# Shaping a minibinder against a tetratricopeptide repeat protein

A polar protein surface poses a problem of exchange. Every charged or amide group that a binder covers gives up some of its water, and the binder must offer something in return. The target here, a tetratricopeptide repeat protein from Campylobacterales (possibly a single domain of it), presents helices on which glutamates and asparagines mingle with tyrosines, valines and leucines.

Target sequence: MGCYNLGVSYENGQGVGQNYQKAAQLYQKACDSGNARGCSNLGVLYENGQGVKQDYQKAAQLYQKACDSGNAEGCYNLGVSYENGQSFSTAKQYYGKACDLGLQLGCDDYKKLNKKGY

Starting design, a helical minibinder of 90 residues: MELTEKQKKAREIRKELEEAAAKMSPEEYDKKLREKAKLIKEEDLDKNAIRILLRFASNFASLVEAGLVEKPSNVPSPLEYVLEVAREKQ

The two are predicted to dock like this:
Amino acid sequence: MGCYNLGVSYENGQGVGQNYQKAAQLYQKACDSGNARGCSNLGVLYENGQGVKQDYQKAAQLYQKACDSGNAEGCYNLGVSYENGQSFSTAKQYYGKACDLGLQLGCDDYKKLNKKGY
Amino acid sequence: MELTEKQKKAREIRKELEEAAAKMSPEEYDKKLREKAKLIKEEDLDKNAIRILLRFASNFASLVEAGLVEKPSNVPSPLEYVLEVAREKQ
């Protein structure tokens, strides 16, 4: 069982007691080993302060790393981060990347911002 | 950490689908997924709530790849279903 999958088990409490701190540690190891899903999931834990101290900047860094590795969810989450920070043109760019990687949510949110003139 | 009511509903839906995936046949799970997809549409979930469900879909895909859960043979993946339902709110 890889670090990413064990991290998922700890996050959800599947077969083990739920433990966000262990999930974060395992996602970090997976992310360091090049698993883009590990990076994106760790980013969500930082965004929400689950098992780690909440840190939006760290979350965005992890989403960027996942996005650069071709993970559509990472690109989408980074787009949401920029939109929440009111950087709408940048958000549209990352939604577009998520769209190009096959995530329809990215296509839809790209179109919404495009219609608003960004 | 503070969750909105919509995020709480999404978290509840996620937990129910994860439990069902562990216990149901692929056909029963697909039926449950369709029931929850309808609820997702009715609850008018925002982006942050949809992101909770996106994490579920990603985690489920990992379980399928690991051979821990079987993908229903005659339906789209749970990831595609959740994303399709989220699109219908737009």

All structures and changes in binding described here come from computation, not experiment. Each round makes substitutions in the binder and compares the result with the parent sequence, meaning the best design up to that point. At the outset, the binder's third helix supplies most of the interface, with the first and fourth helices also touching the target.

## Round 1: R14S, I50V, A61G and R87K

Together, R14S, I50V, A61G and R87K leave predicted binding essentially unchanged. In helix 1, Ser14 gives up the arginine's salt bridge to target Glu11. In helix 3, Val50 rests on target Leu105 as isoleucine does, and Gly61 loses a marginal contact with target Arg37. In helix 4, Lys87 trades packing on target Gln104 for a glancing approach to Asp108. The lost contacts may be worth little, or their effects may cancel. The starting design remains the parent sequence.

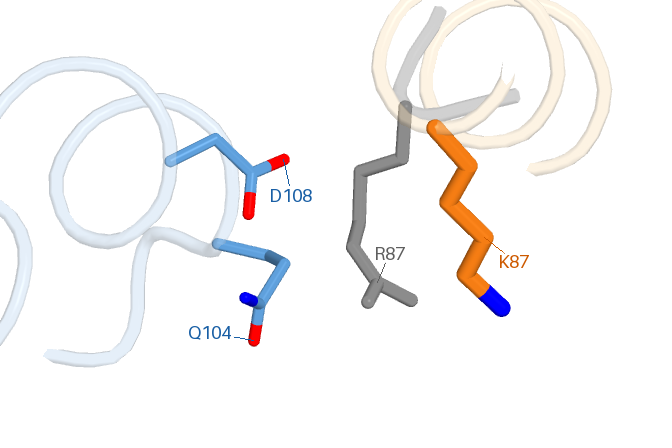
R87K beside target Gln104 and Asp108, with the old side chain in gray, the new one in orange and target residues in blue. The close-ups each come from a single predicted structure, whose polar contacts are dashed; the discussion ignores those that don't recur across predictions.

## Round 2: R51Y and L83W

Predicted affinity decreases with R51Y and L83W, and neither is kept. In the parent sequence, Arg51 of helix 3 forms a salt bridge with target Glu47, hydrogen-bonds to Asn77 and lies against Tyr76 and Val80. Binder Leu83, in helix 4, meets target Leu103 and Leu105. The variant cannot be placed reliably on the target, so its contacts are unknown. Lost charge and added bulk are both plausible causes.

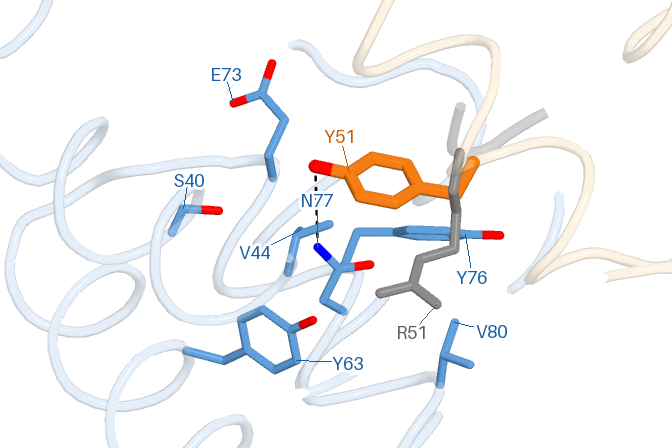
R51Y among target residues including Tyr76, Asn77 and Val80.

## Round 3: R55H

The single substitution R55H makes predicted binding much stronger. Arg55, in helix 3, forms a salt bridge with target Glu11 and touches Val44. Histidine reaches the same glutamate through a hydrogen bond and fits against both Asn41 and Val44 of the target. A compact ring probably suits this space better than a long, flexible chain, with less motion to give up on binding. His55 enters the parent sequence.

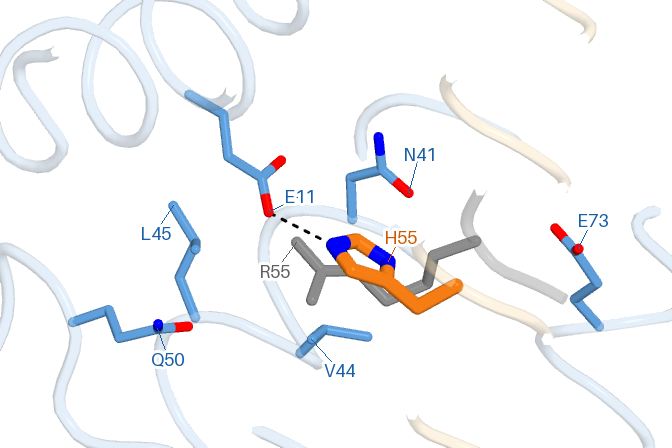
R55H with nearby target residues, including Glu11, Asn41 and Val44.

## Round 4: H55M

With H55M, predicted affinity decreases sharply. Methionine still touches target Glu11, Asn41 and Val44, but it cannot donate a hydrogen bond to the glutamate. Binder Leu63 also loses contact with target Gln14. Filling the space is apparently not enough, perhaps because a covered carboxylate needs a polar partner. Histidine stays.

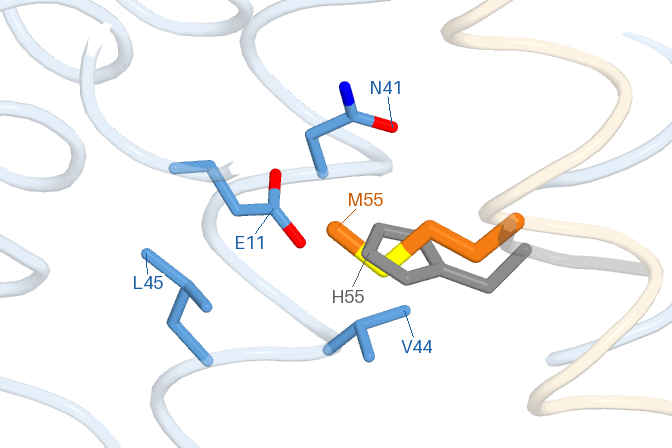
H55M beside target Glu11, Asn41, Val44 and Leu45.

## Round 5: R14K and H55R

Combining R14K with H55R gives much weaker predicted binding. Binder Arg14, which now lies against target Asn48, becomes a lysine that only grazes target Asn12 and Tyr20. Arg55 recovers its salt bridge to target Glu11 but loses the packing on Asn41. Round 3 suggests that this reversal explains much of the decline, although Lys14 may contribute. Both are discarded.

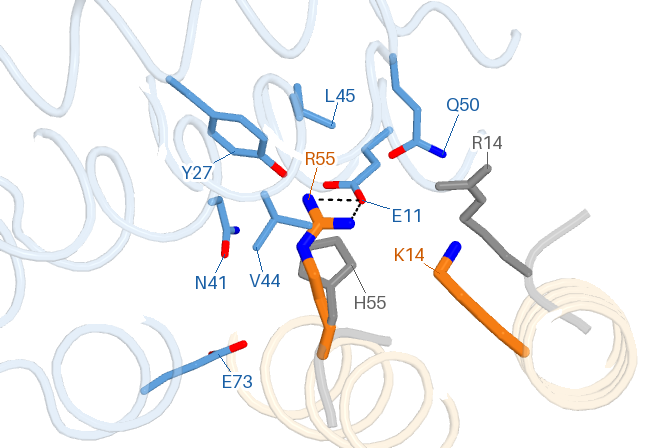
H55R and R14K, with target residues including Glu11, Asn41 and Val44.

## Round 6: A21Q, R51Y, S62F and L83F

The set A21Q, R51Y, S62F and L83F causes a large decrease in predicted affinity and is dropped. In the parent sequence, the small Ala21 sits against target Asn12, Ser62 hydrogen-bonds to target Tyr4, Arg51 engages target Glu47 and Asn77, and Leu83 touches target Leu105. No dependable model of the new complex emerges. Crowding and lost polar bonds are reasonable suspects, but no single substitution can be blamed.

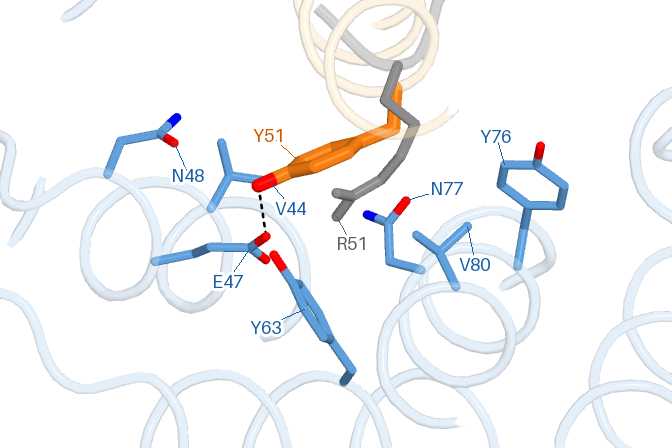
R51Y near target residues including Glu47, Tyr76 and Asn77.

## Round 7: P26D, Y29L, H55R and L83E

Predicted binding is weaker after P26D, Y29L, H55R and L83E. Positions 26 and 29, in helix 2, only skim the target before and after, while position 83 moves from target Leu105 to Leu103. Arg55 again lacks the packing on target Asn41. Binder Asn59 also loses its hydrogen bond to target Glu11, and binder Leu63 leaves target Gln14. New hydrogen bonds from binder Lys47 and Arg51 to target Tyr95 and Tyr63, respectively, apparently do not compensate. The parent sequence stands.

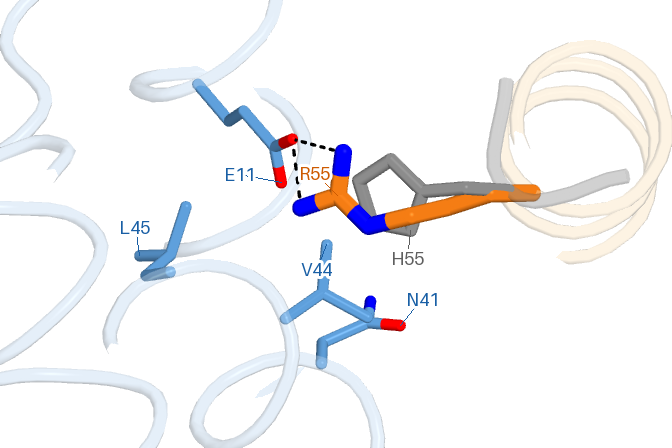
H55R against target Glu11, Asn41, Val44 and Leu45.

## Round 8: A21K and H55R

Pairing A21K with H55R lowers predicted affinity. Lys21, in helix 1, keeps the contact with target Asn12 and adds a salt bridge to Glu11 and a hydrogen bond to Tyr20. Arg55 turns to target Glu47 and Asn77, and the binder shifts on the surface. Some new packing appears, but binder Arg51 loses its hydrogen bond to target Asn77, and binder Asn59 leaves target Val8 and Asn41. The new salt bridges seem to come at the expense of an existing network, and the pair is not retained.

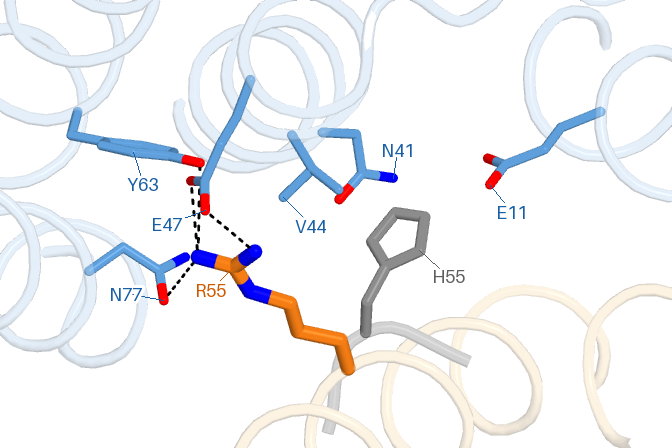
H55R with target residues including Glu11, Glu47 and Asn77.

## Round 9: E18V and N59Q

E18V and N59Q together weaken predicted binding. In helix 1, Glu18 hydrogen-bonds to target Tyr20 and Gln50, whereas valine simply rests on Asn12. In helix 3, Gln59 keeps target Val8 and Glu11 but exchanges the hydrogen bond to Asn41 for bonds to Asn12 and Tyr27. Among other rearrangements, binder Ser62 loses its hydrogen bond to target Tyr4. The longer amide may overreach its site, although its effect cannot be separated from the valine's. Neither is carried forward.

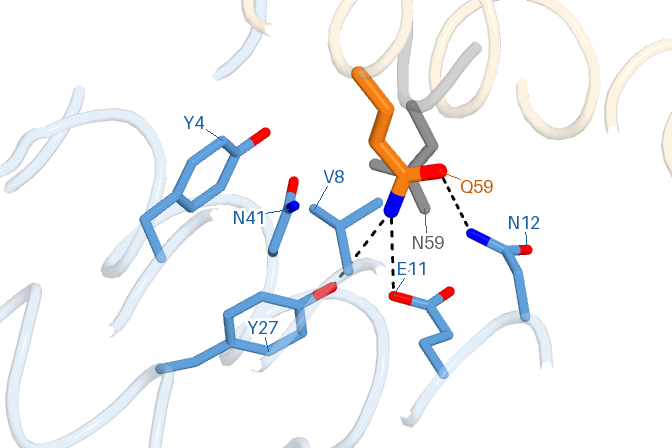
N59Q among target Tyr4, Val8, Glu11, Asn12, Tyr27 and Asn41.

## Round 10: L3E, H55R, F60Y and P76K

Predicted affinity decreases when L3E, H55R, F60Y and P76K are combined, so the parent sequence is unchanged. Binder positions 3, 60 and 76 make no lasting contact with the target in either form. The visible difference is again at position 55, where arginine pairs with target Glu11 but gives up Asn41. That is the likeliest cause, though indirect effects of the others remain possible.

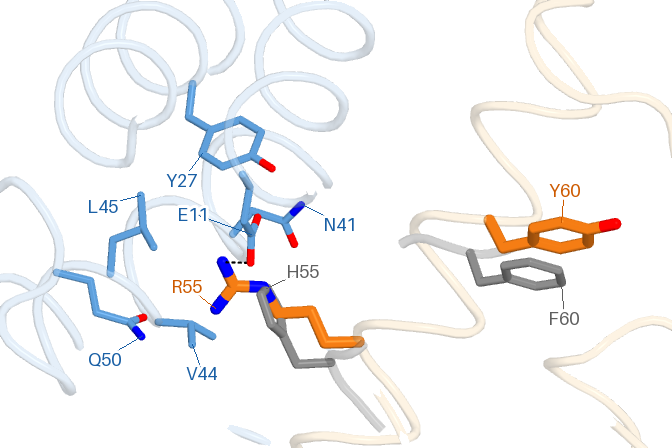
H55R and F60Y, with target residues including Glu11, Asn41 and Val44.

## Round 11: K47W, R51M, L54R and A86R

With K47W, R51M, L54R and A86R, predicted binding is far weaker. In the parent sequence, Lys47 of helix 3 forms salt bridges with target Glu83 and Asp109, and Arg51 pairs with target Glu47. Binder Leu54 and Ala86 lie against target Glu73 and Leu105, respectively. The variant's position on the target is too uncertain to interpret. It plausibly suffers from removing charges that face acids while adding them at packing positions. All four are rejected.

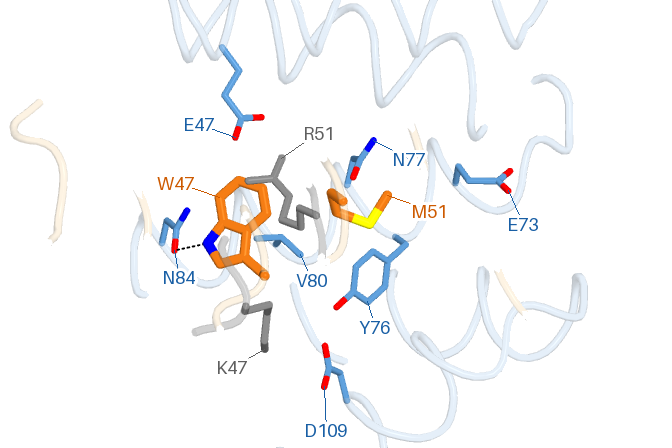
K47W and R51M near target residues including Glu47, Tyr76, Val80 and Asp109.

## Round 12: R11Q

R11Q has no appreciable effect on predicted affinity. Arg11, in helix 1, has no stable partner in the current complex, and glutamine merely brushes target Gln50. Binder Lys47 gains a hydrogen bond to target Tyr95, and binder Leu54 reaches target Tyr76, without evident benefit. Position 11 appears peripheral, and the arginine remains.

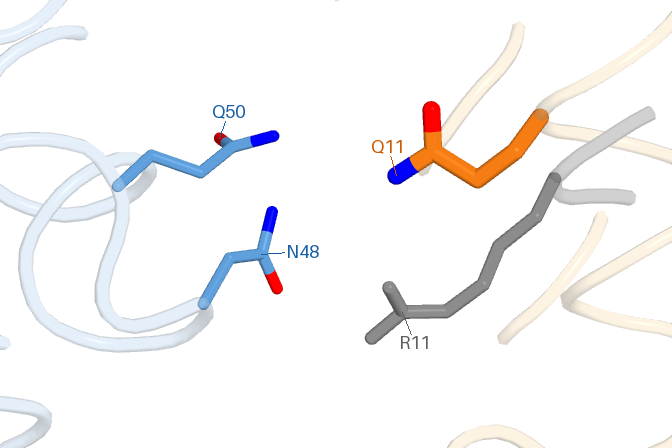
R11Q near target Asn48 and Gln50, with the old binder superimposed on the new pose.

## Round 13: R51H

Predicted binding holds about level with R51H. Histidine replaces the salt bridge to target Glu47 with a hydrogen bond and preserves the bond to Asn77, though it no longer lies against Tyr76 and Val80. Elsewhere, gains include binder Ile50 touching target Tyr76 and binder His55 bonding to target Asn41. Satisfying the polar partners of position 51 may therefore matter more than a full positive charge. The parent sequence keeps Arg51.

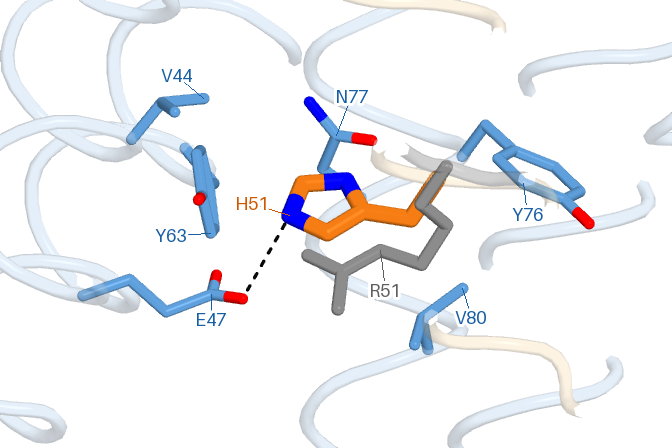
R51H with target residues including Glu47, Tyr76 and Asn77.

## Round 14: Y29F and V75E

Y29F and V75E bring a large increase in predicted affinity. Tyr29 only grazes target Asn12, and phenylalanine makes no persistent contact. Neither does loop position 75, before or after. The contact gained is a backbone hydrogen bond between binder Ala21 and target Gln14. The contacts do not adequately explain so large an effect, which might arise within the binder's own fold. Both substitutions join the parent sequence, their separate contributions unknown.

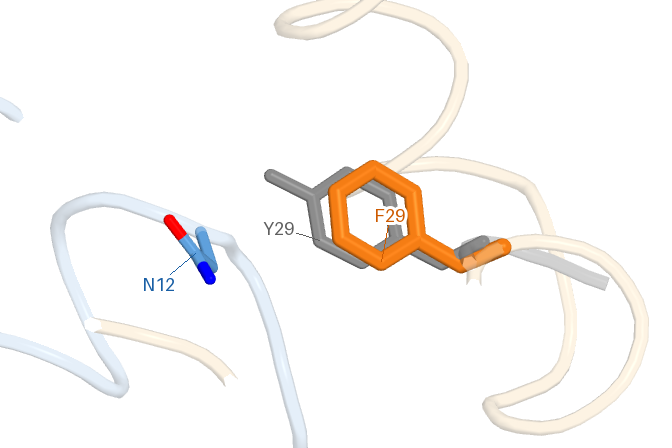
Y29F beside target Asn12.

## Round 15: K31E and L68V

After K31E and L68V, predicted binding is much the same. Position 31, in helix 2, does not engage the target with either charge. In the loop after helix 3, Val68 touches target Met1 just as leucine does, suggesting that a smaller hydrophobic side chain suffices there. This variant is not adopted.

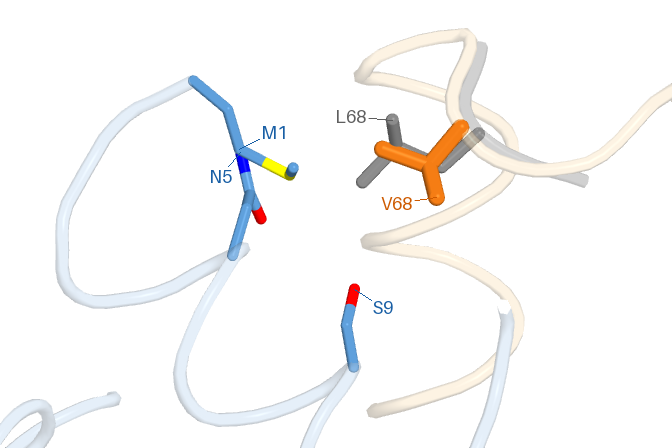
L68V near target Met1, Asn5 and Ser9.

## Round 16: E18R, K31E, F60Y and V69I

The combination of E18R, K31E, F60Y and V69I strengthens predicted binding. Arg18 preserves a backbone hydrogen bond with target Gln18, loses the glutamate's bond to Gln50 and settles against Tyr20. Arginine often pairs well with aromatic rings. In the loop, Ile69 rests on target Gln14, which the shorter valine scarcely reaches. Binder Glu31 and Tyr60 have no steady partner on the target. Added packing at positions 18 and 69 is a plausible explanation, though neither is tested alone here. All four pass into the parent sequence.

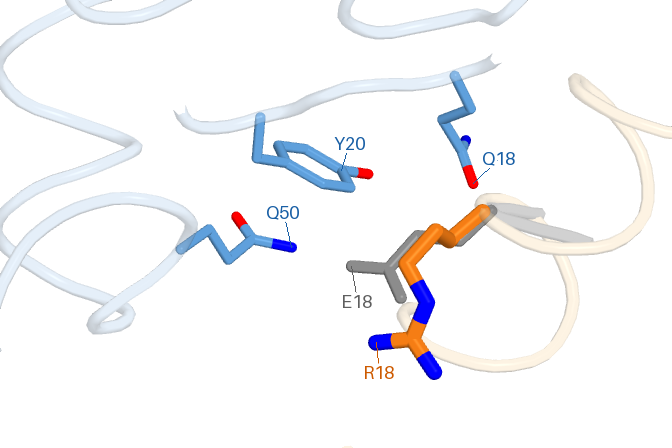
E18R with target Gln18, Tyr20 and Gln50.

## Round 17: R51M and N59H

Predicted affinity falls steeply with R51M and N59H. Met51 still covers target Tyr76, Asn77 and Val80, but provides neither the salt bridge to Glu47 nor the hydrogen bond to Asn77. His59 keeps the asparagine's target partners and adds Asn12. The loss of polar bonding at position 51 is the more visible suspect, echoing methionine at position 55, but the larger ring at 59 may also carry a cost. The pair is set aside.

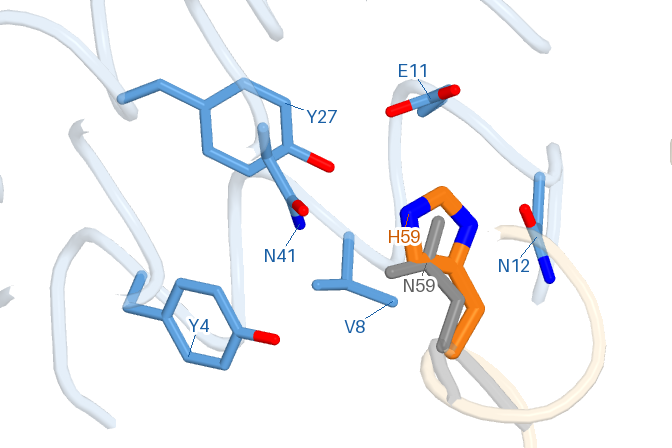
N59H among target residues including Val8, Glu11, Asn12 and Asn41.

## Round 18: L63I, L68H, I69T and Q90L

L63I, L68H, I69T and Q90L make predicted binding much weaker and are not kept. Ile63 retains target Val8 and Gln14 and adds Asn12, while Leu90 still meets target Asp108. In the loop, however, the more polar His68 and Thr69 let go of target Met1 and Gln14, and nearby binder Glu65 loses its salt bridge to target Arg37. The pattern suggests that hydrophobic loop residues help secure this part of the interface.

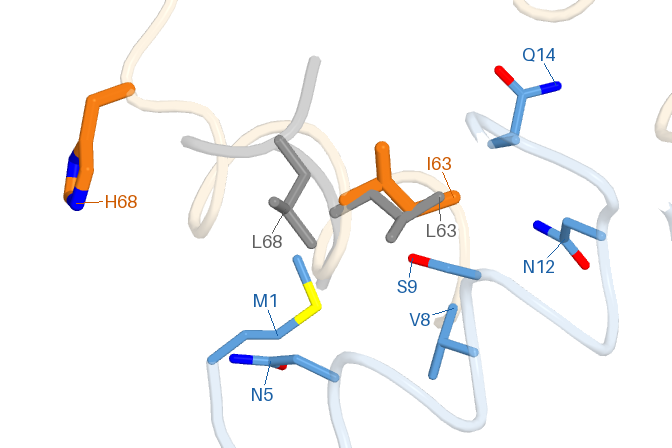
L63I and L68H, with target residues including Met1, Val8, Asn12 and Gln14.

## Round 19: R18L

On its own, R18L decreases predicted affinity. Leucine maintains both the backbone hydrogen bond with target Gln18 and the contact with Tyr20, so the local contacts do not explain the result. Farther away, binder Arg51 loses its packing on target Asn77. Arginine's charge or its flat guanidinium group may suit the target tyrosine better than an aliphatic side chain does. Arg18 stays.

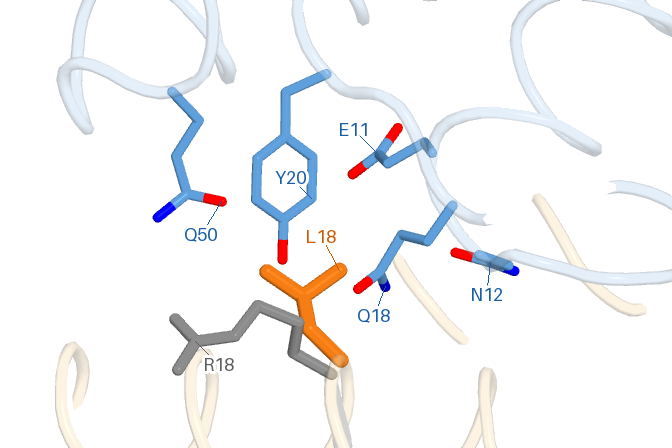
R18L beside target residues including Gln18 and Tyr20.

## The resulting design

The best design is the one from round 16, which carries E18R, Y29F, K31E, R55H, F60Y, V69I and V75E. Its predicted binding is much stronger than that of the starting design, and its interface is modelled with confidence.

Final sequence: MELTEKQKKAREIRKELREAAAKMSPEEFDEKLREKAKLIKEEDLDKNAIRILLHFASNYASLVEAGLIEKPSNEPSPLEYVLEVAREKQ

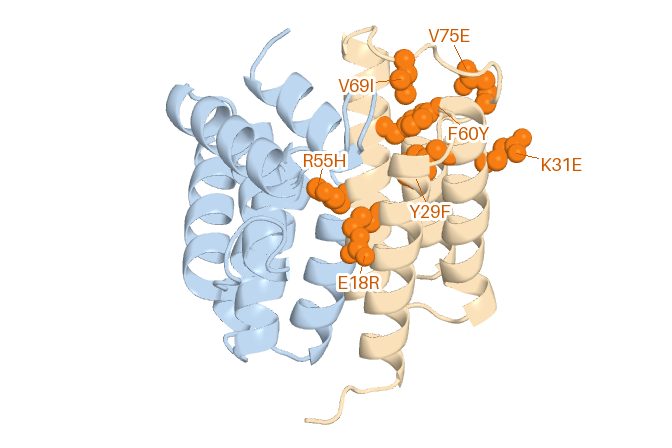
The whole final complex, with the target in pale blue, the binder in pale orange and side chains that differ from the start as orange spheres.

## What this target wants from a binder

The predictions favor a central helix whose side chains both pack against the target and satisfy its polar groups. The clearest case is binder position 55, where histidine hydrogen-bonds to target Glu11 and fits against Asn41 and Val44. Arginine and methionine each give much weaker predicted binding there. Position 51 appears to need a hydrogen-bond donor for target Glu47 and Asn77, and arginine and histidine serve about equally.

Along the same helix, the modelled interface uses binder Lys47 against target Glu83 and Asp109, and the aliphatic Ile50 and Leu54 against target Leu105 and Glu73. Small polar binder residues continue the row: Ser58 bonds to target Glu73, Asn59 to target Glu11 and Asn41, and Ser62 to target Tyr4 and Arg37. None of these positions is varied alone, so their requirements are less certain.

Around this core, the predictions favor arginine over leucine at binder position 18, beside target Tyr20, and appear to favor hydrophobic residues at 68 and 69, against target Met1 and Gln14. Binder Phe29 and Glu75 are worth keeping as a pair, although neither holds the target directly. The predictions disfavor combinations that put large aromatics at positions 51 and 83, remove the partners of the target's acids or make the 68–69 loop polar. An added salt bridge is no guarantee of stronger predicted binding, particularly when it displaces a close-fitting hydrogen bond.